# Changing a nanobody against a DUF3793 protein

The target is a DUF3793 domain-containing protein from Eubacteriales, possibly a single domain of it: MMECFCKSDTEEFMGWFVQLIAPVLTGAKPAEILSFPNNEKHKARLASIKTCIKLNSKLSFNEFSYCTKCTKLLIYNPNILDETLRDKRNIRFLIEQGYPREYSMDAFIKELMFKMQNGIIPDEIGVFLGYPLKDVMGFIGHASLKLTKVNGWRVYGDPRISDKKYNDFMEAKESIKKMLVHNSPNNILAVV

The starting nanobody, numbered sequentially like the target: QVQLVESGGGLVQAGGSLRLSCAASGRTLSNSQYGWFRQAPGKEREFVAAIIWSGGLTYYADSVKGRFTISRDNAKNTVYLQMNSLKPEDTAVYYCAARIFASVFSPDGDVYDYWGQGTQVTVSS

Modelled complex:
């Protein structure tokens, strides 16, 4: 079916999108992964998103697809993701999960993408997405951490660090929502 | 990696209300997406509503806008569908569905990775 795209539909879609990735845009989160169905409407939307991200000097992306239903888009701030992955505890944990012994952000991203083949979600993905290491380790069964709550992700042990992350993500989303009152979504994606 | 259990279905007269619940367990990310779908006998499954877990972004099918509300309760890890002003054409099995990575747009059921068993809703005239 040929999809008909009108101006208001496109702007509404992009408004929804920038709110969804707001924590990455503002630097509160190192990365986000999204899925796009493989059809003409979403191919056009994905192309528009990639064009806007290319204009943003703080953002990068990798596009990958290992199944026929969806294309995955990894959107990240390279500086913040690099800082996140270089943390000594995170590197040690990721090496234990089979990541290369010699750190390189690109090599670690490539390994993550390789592990996601056929729609597999690696247990350690939360490290790349900026969740506290304790919550990632608790989810996979390391240590004697107990589930404390579910608040966007499964939180283990002392919730204070996790609550701060949650609040940071929500503040980022609220900040972008406020910007949308006076700014186009495409401009926000390209320059924030 | 996600298990979904629906409840709250039943028989109700036209004009009435029901609240469906979907208890979720397993992996959740801040942008995980949860949806409600329904399927009437002999018809294709259709999208009803969706919510992104964090931030509460929602989307509704045109046929239910203004009558149905999707919501979430973080403490209970539960997604709700409040259905008001019910009509006989709302009669269907209602399914909860989830995907770990949000689809920016899609009401397409084929992109949801996890599904509940369904709960029957019957609206009598």
């Amino acid at each position: 079916m040929m999809e008909c795209f009108c101006k208001s539909d496109t702007e509404e879609f992009m408004g929804w999108f920038v709110q969804l990735i707001a924590p990455v845009l503002t630097g509160a989160k190192p990365a986000e992964i999204l899925s796009f169905p493989n059809n003409e409407k979403h191919k056009a939307r994905l192309a528009s998103i990639k064009t806007c991200i290319k204009l943003n000097s703080k953002l990068s992306f990798n596009e990958f697809s290992y199944c026929t239903k969806c294309t995955k888009l990894l959107i990240y701030n390279p500086n913040i993701l690099d800082e996140t992955l270089r943390d000594k505890r995170n590197i040690r944990f990721l090496i234990e999960q089979g990541y290369p012994r010699e750190y390189s952000m690109d090599a670690f991203i490539k390994e993550l993408m390789f592990k996601m083949q056929n729609g597999i979600i690696p247990d350690e993905i939360g490290v790349f997405l900026g969740y506290p290491l304790k919550d990632v380790m608790g989810f996979i069964g390391h240590a004697s951490l107990k589930l404390t709550k579910v608040n966007g992700w499964r939180v283990y042990g002392d919730p204070r660090i996790s609550d701060k992350k949650y609040n940071d993500f929500m503040e980022a989303k609220e900040s972008i929502k406020k910007m949308l009152v006076h700014n186009s979504p495409n401009n926000i994606l390209a320059v924030v | 990696q996600v298990q979904l259990v629906e409840s709250g279905g039943g028989l109700v007269q036209a004009g009435g209300s029901l609240r469906l619940s979907c208890a979720a367990s397993g992996r959740t990310l801040s942008n995980s997406q949860y949806g409600w779908f329904r399927q009437a006998p002999g018809k294709e499954r259709e999208f009803v509503a969706a919510i992104i877990w964090s931030g509460g972004l929602t989307y509704y099918a045109d046929s239910v806008k203004g009558r149905f509300t999707i919501s979430r309760d973080n403490a209970k890890n539960t997604v709700y569908l409040q259905m008001n002003s019910l009509k006989p054409e709302d009669t269907a099995v209602y399914y909860c569905a989830a995907r770990i990575f949000a689809s920016v747009f899609s009401p397409d059921g084929d992109v949801y990775d996890y599904w509940g068993q369904g709960t029957q809703v019957t609206v009598s005239s």

All structures and binding outcomes here are computed predictions, not measurements.

1. What does S30D do in the binder's CDR1? Result: predicted affinity is much higher. Aspartate keeps serine's backbone hydrogen bonds to target Y131 and G152, adds a salt bridge to K29 and a further hydrogen bond to Y131, and packs against W153 and F169. These gains apparently outweigh the like charge of nearby target E32. This variant becomes the incumbent, the design to beat.

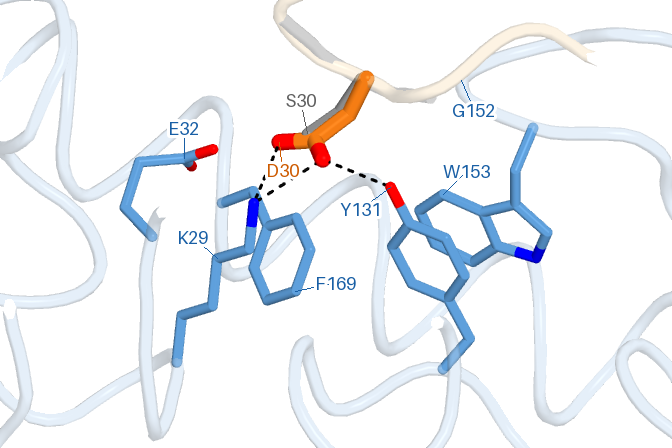
S30D near target K29, E32 and Y131, with the old side chain gray, the new one orange and target residues blue. Here and below, any dashes link polar atoms that lie close in one sampled model; a bond that most other predictions lack is treated as absent in the text.

2. How does R27T, also in CDR1, fare? Result: the modelled interface deteriorates sharply. Arginine lay against target I121 and F139, hydrogen-bonded to the P122 backbone and formed a salt bridge with D123. Threonine is probably too short to span these partners, and the variant has no reliable pose.

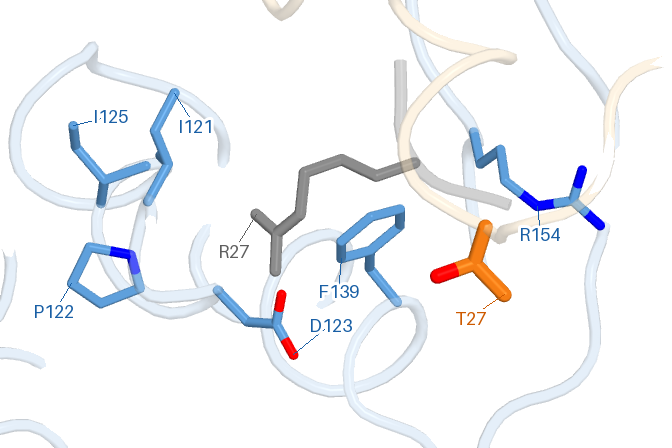
R27T with target I121, D123 and F139.

3. What happens with G26E in CDR1 and S54R in CDR2? Result: predicted affinity is far lower. Glycine's backbone bonded to target R154, while serine touched M170 and bonded through its backbone to K173. No dependable complex emerges. Either larger side chain could crowd its site, and arginine might repel K173, but their effects cannot be separated.

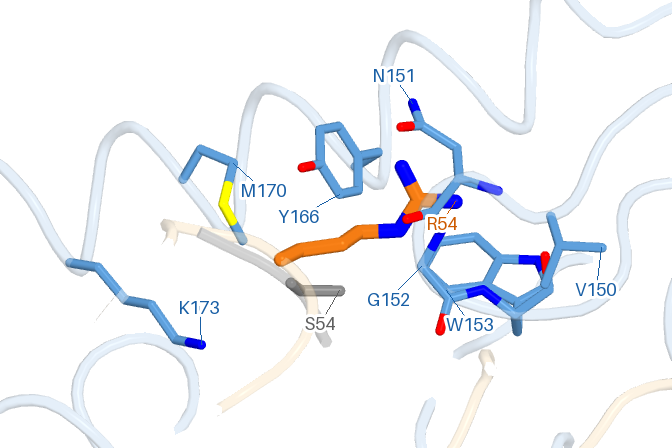
S54R laid onto the earlier pose, near target Y166, M170 and K173.

4. And R27Y with N31H, both in CDR1? Result: the modelled interface deteriorates greatly. Tyrosine still reaches target F139 and bonds to the D123 and G126 backbones, but cannot form a salt bridge. Histidine keeps asparagine's hydrogen bond to K173 while losing those to E32 and the L20 backbone. The pose shifts, and binder D30 loses its backbone bond to Y131, suggesting that the pair unsettles the loop.

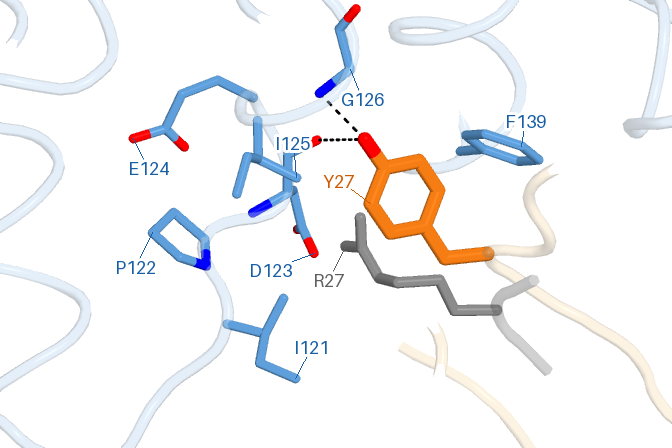
R27Y among target D123, I125, G126 and F139.

5. What comes of F101L in CDR3? Result: predicted affinity is essentially unchanged. Phenylalanine nestled among target I33, K72, M116, I121 and I125, whereas leucine keeps only I33 and I121. A smaller hydrophobic group seems sufficient, perhaps helped by a new backbone bond between binder V104 and target S35. The incumbent stays.

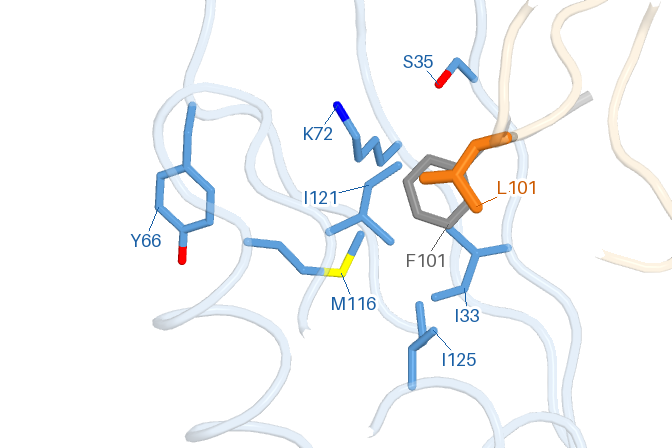
F101L among target I33, M116, I121 and I125.

6. Does D110E in CDR3 matter? Result: the modelled interface holds about level. Neither acid makes a lasting contact with the target in these models, which may be why the extra length counts for little. D110 is retained.

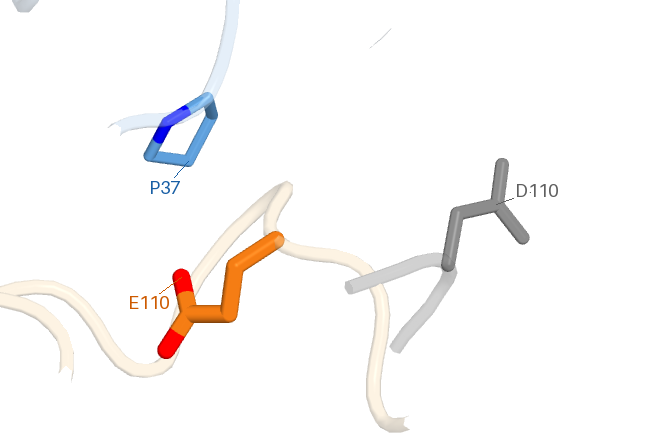
D110E near target P37, with the old binder laid onto the new pose.

7. What about F101N in CDR3? Result: predicted affinity is much lower. The binder has no convincing placement once a small polar amide replaces the ring that sat against target I33, M116, I121 and I125. Since leucine was tolerated, this site appears to need hydrophobicity more than aromaticity.

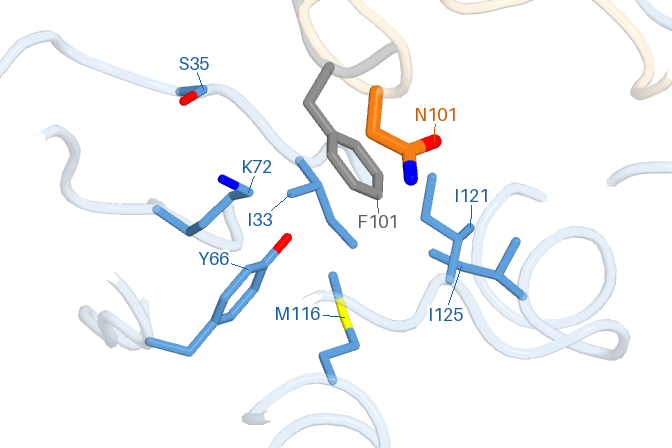
F101N laid onto the earlier pose, near target I33, M116, I121 and I125.

8. How does W53M play out in CDR2? Result: predicted affinity barely moves. Tryptophan packed against target V150 and G152 and bonded to the V150 and N151 backbones; methionine finds no stable partner. New contacts from binder T28 to target W153 and binder S54 to target K173 may compensate. The incumbent keeps W53.

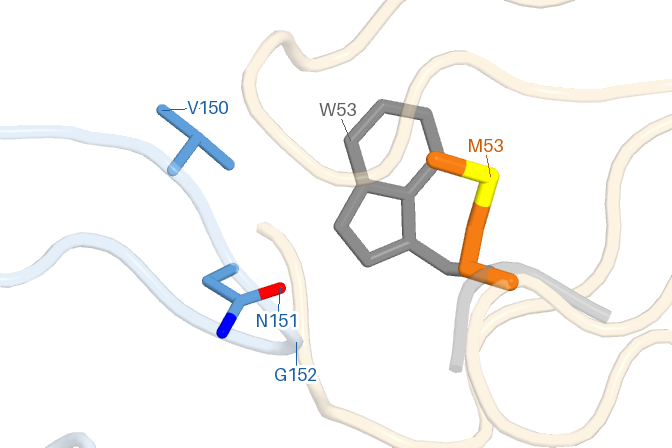
W53M beside target V150, N151 and G152.

9. What follows from G55V in CDR2 with I100L in CDR3? Result: the modelled interface improves. Glycine only grazed target Y166 and M170, but valine packs against W16, Q19, L20 and K173, adding nonpolar surface against helical residues. Leucine touches I121 just as isoleucine did. The contacts point to valine, though neither change is tested alone, and both enter the incumbent.

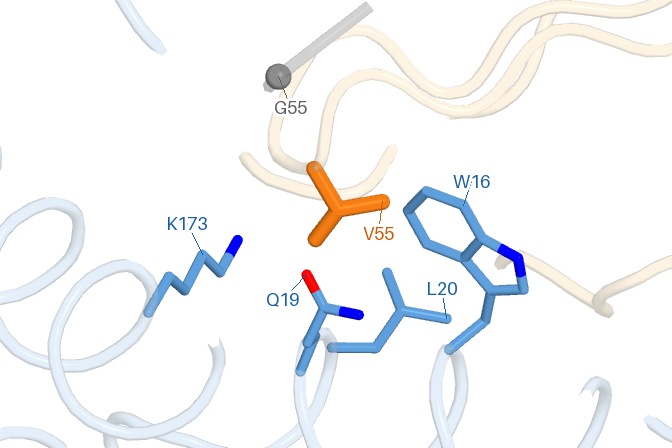
G55V near target W16, Q19, L20 and K173, with the old binder laid onto the new pose.

10. What do V104L and D108E do in CDR3? Result: predicted affinity is higher. Leucine extends valine's packing on target F13 and W16 to F17 and L20, and its backbone bonds to H42. Glutamate reaches P37 and hydrogen-bonds to N39, where aspartate had no steady partner. Extra reach plausibly helps at either position, and both changes are carried forward.

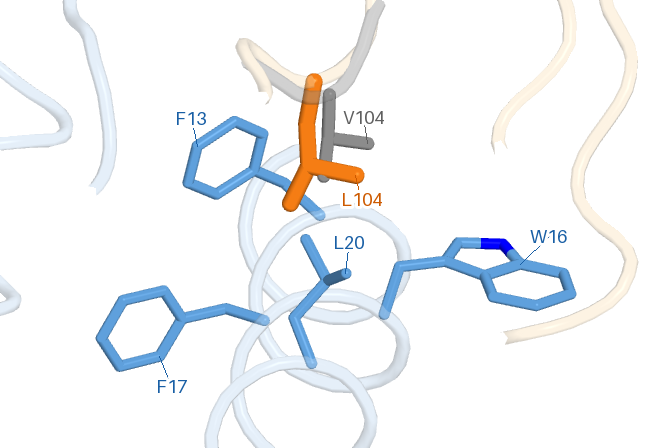
V104L among target F13, W16, F17 and L20.

11. How do D30S and N31Y fare together in CDR1? Result: the modelled interface deteriorates severely, leaving no trustworthy pose. Serine gives up the charge that paired with target K29. Tyrosine replaces a compact amide that bonded to E32, K173 and the L20 backbone, and may be too bulky there. Both could contribute.

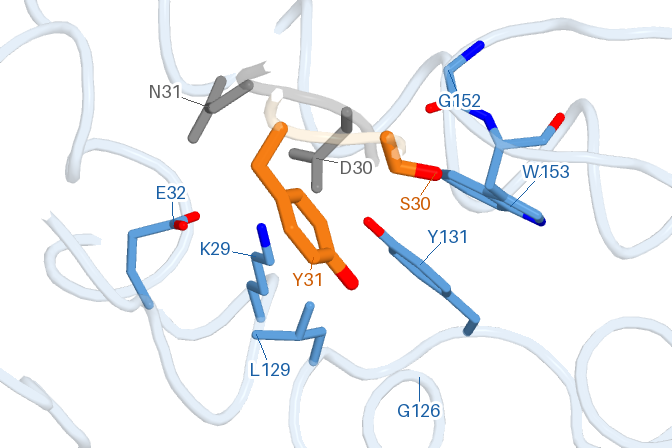
D30S and N31Y laid onto the earlier pose, near target K29, E32 and Y131.

12. What is the effect of A102E in CDR3? Result: predicted affinity is far lower. Glutamate preserves alanine's backbone bond with target S35 and now touches L20, while binder I52 loses L20 and binder V55 loses K173. A larger, charged group beside a hydrophobic residue probably fits poorly and disturbs CDR2.

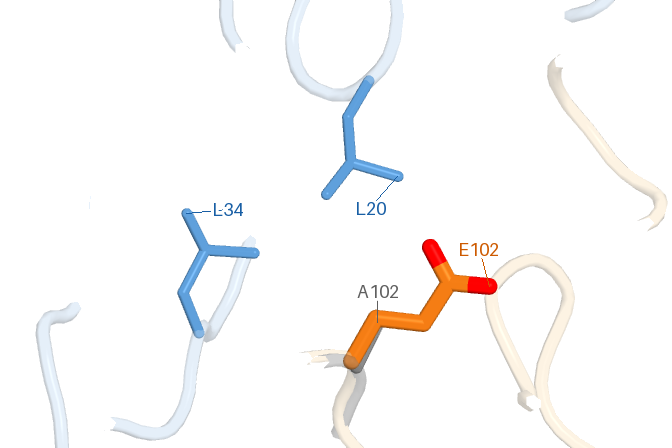
A102E beside target L20 and L34.

13. And L57V in CDR2 with A102L in CDR3? Result: the modelled interface deteriorates heavily. L57 rested on target W16 and A102 bonded to the S35 backbone, but the variant cannot be placed with confidence. Together with A102E, this suggests little room at 102, although the shorter valine could also be responsible.

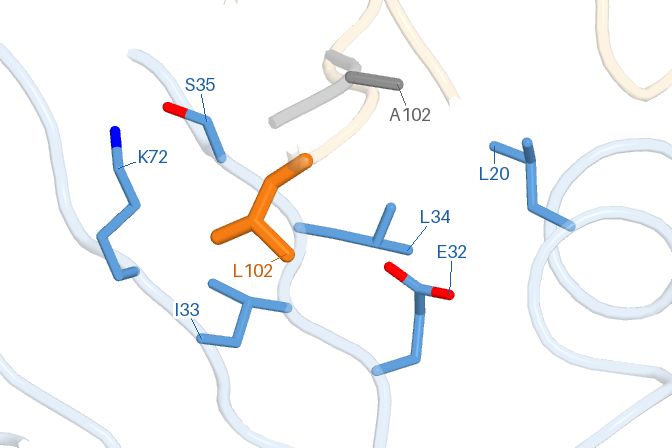
A102L laid onto the earlier pose, near target L20, L34 and S35.

14. What happens with T28P in CDR1 and V55G in CDR2? Result: predicted affinity is much lower, with no reliable pose. Threonine touched target V150, and valine covered W16, Q19, L20 and K173. Glycine removes that packing, yet earlier designs held a pose with G55, so proline's constraint on the backbone may add to the cost.

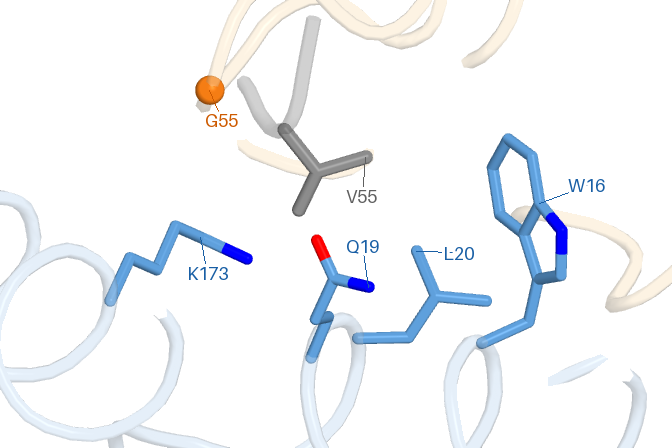
V55G with target W16, Q19, L20 and K173.

15. What of D30S in CDR1 with Y114R in CDR3? Result: the modelled interface deteriorates drastically, and the binder's position becomes uncertain. Serine again cannot supply the salt bridge to target K29, while tyrosine had only brushed I121. This fits the value of D30 seen in variant 1, though arginine may do harm of its own.

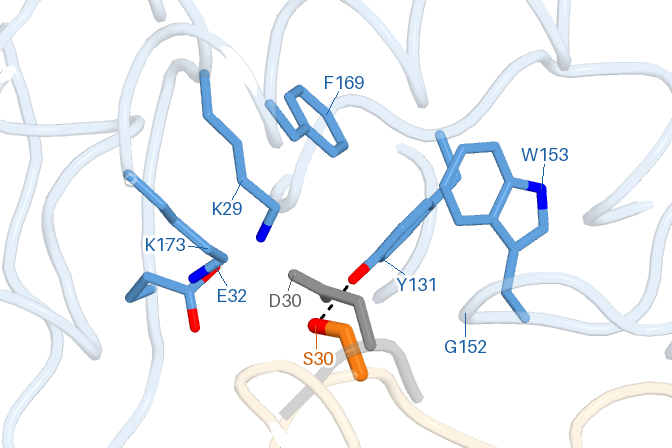
D30S near target K29, Y131, W153 and F169.

16. How does S54G fare in CDR2? Result: predicted affinity is lower. Serine's side-chain hydrogen bond to target K173 gives way to a backbone one, and binder I52 loses contact with target L20. The missing hydroxyl or a more flexible loop could explain the decline.

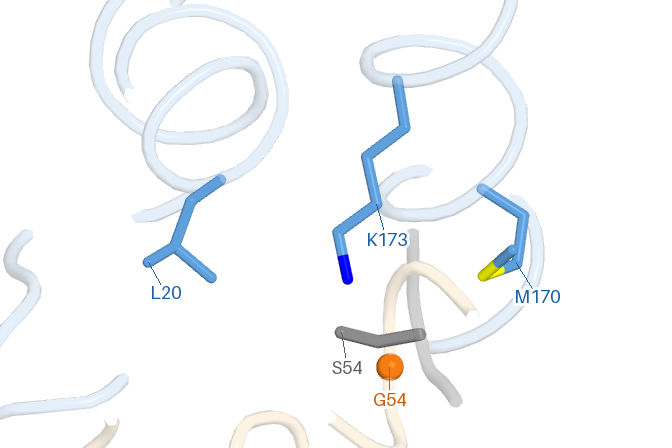
S54G near target L20, M170 and K173.

17. What do G26S in CDR1 and L100S in CDR3 bring? Result: the modelled interface deteriorates markedly. S26 lacks glycine's backbone bond to target R154, and S100 scarcely reaches I121, which leucine packed against. Binder D30 gains a salt bridge to K173 but loses W153 and F169. A displaced CDR1 and lost hydrophobic packing are both plausible causes.

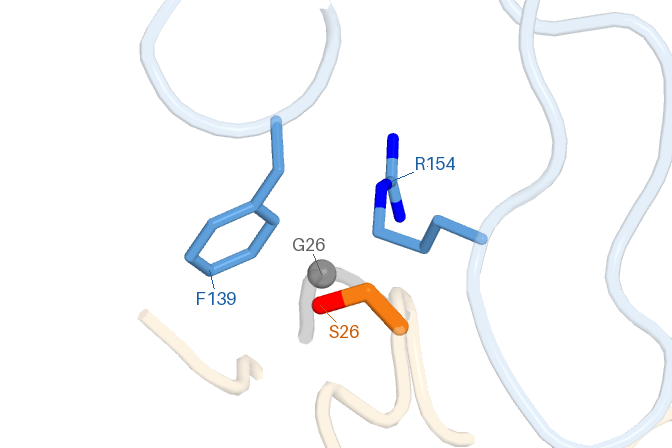
G26S near target F139 and R154, with the old binder laid onto the new pose.

The best design overall is variant 10, carrying S30D, G55V, I100L, V104L and D108E. Its modelled complex is confident, and its predicted affinity is much higher than at the start.

Final sequence: QVQLVESGGGLVQAGGSLRLSCAASGRTLDNSQYGWFRQAPGKEREFVAAIIWSVGLTYYADSVKGRFTISRDNAKNTVYLQMNSLKPEDTAVYYCAARLFASLFSPEGDVYDYWGQGTQVTVSS

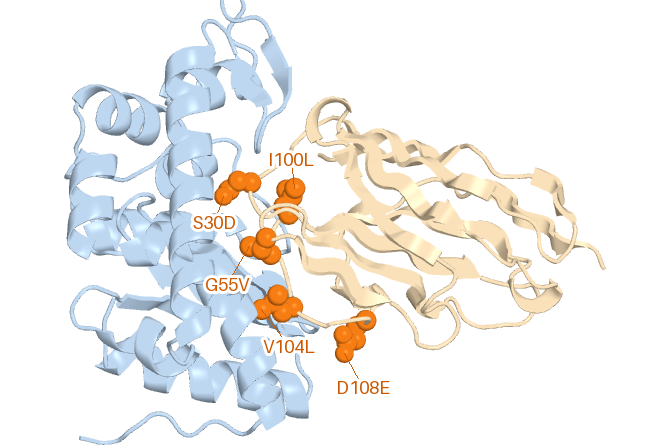
The final complex, with the target pale blue, the binder pale orange and side chains that differ from the start as orange spheres.

What does this target want? In CDR1, the predictions favor aspartate at binder 30, facing target K29 and Y131, and arginine at 27, reaching toward D123 and F139. They also support keeping G26 and N31, though these were changed only in pairs.

Two hydrophobic patches on the target carry much of the remaining interface. The one around I33 and I121 suits phenylalanine or leucine at binder 101, with leucine or isoleucine at 100. The one around F13, W16 and L20 takes V55, L57 and L104. Binder S54 and E108 add hydrogen bonds to target K173 and N39. The evidence for 55, 57, 100, 104 and 108 comes from paired changes.

The predictions argue against a short side chain at 27, a small polar one at 101, glycine at 54, and anything large at 102, where alanine suffices for the backbone bond to target S35. Positions 53 and 110 look more forgiving.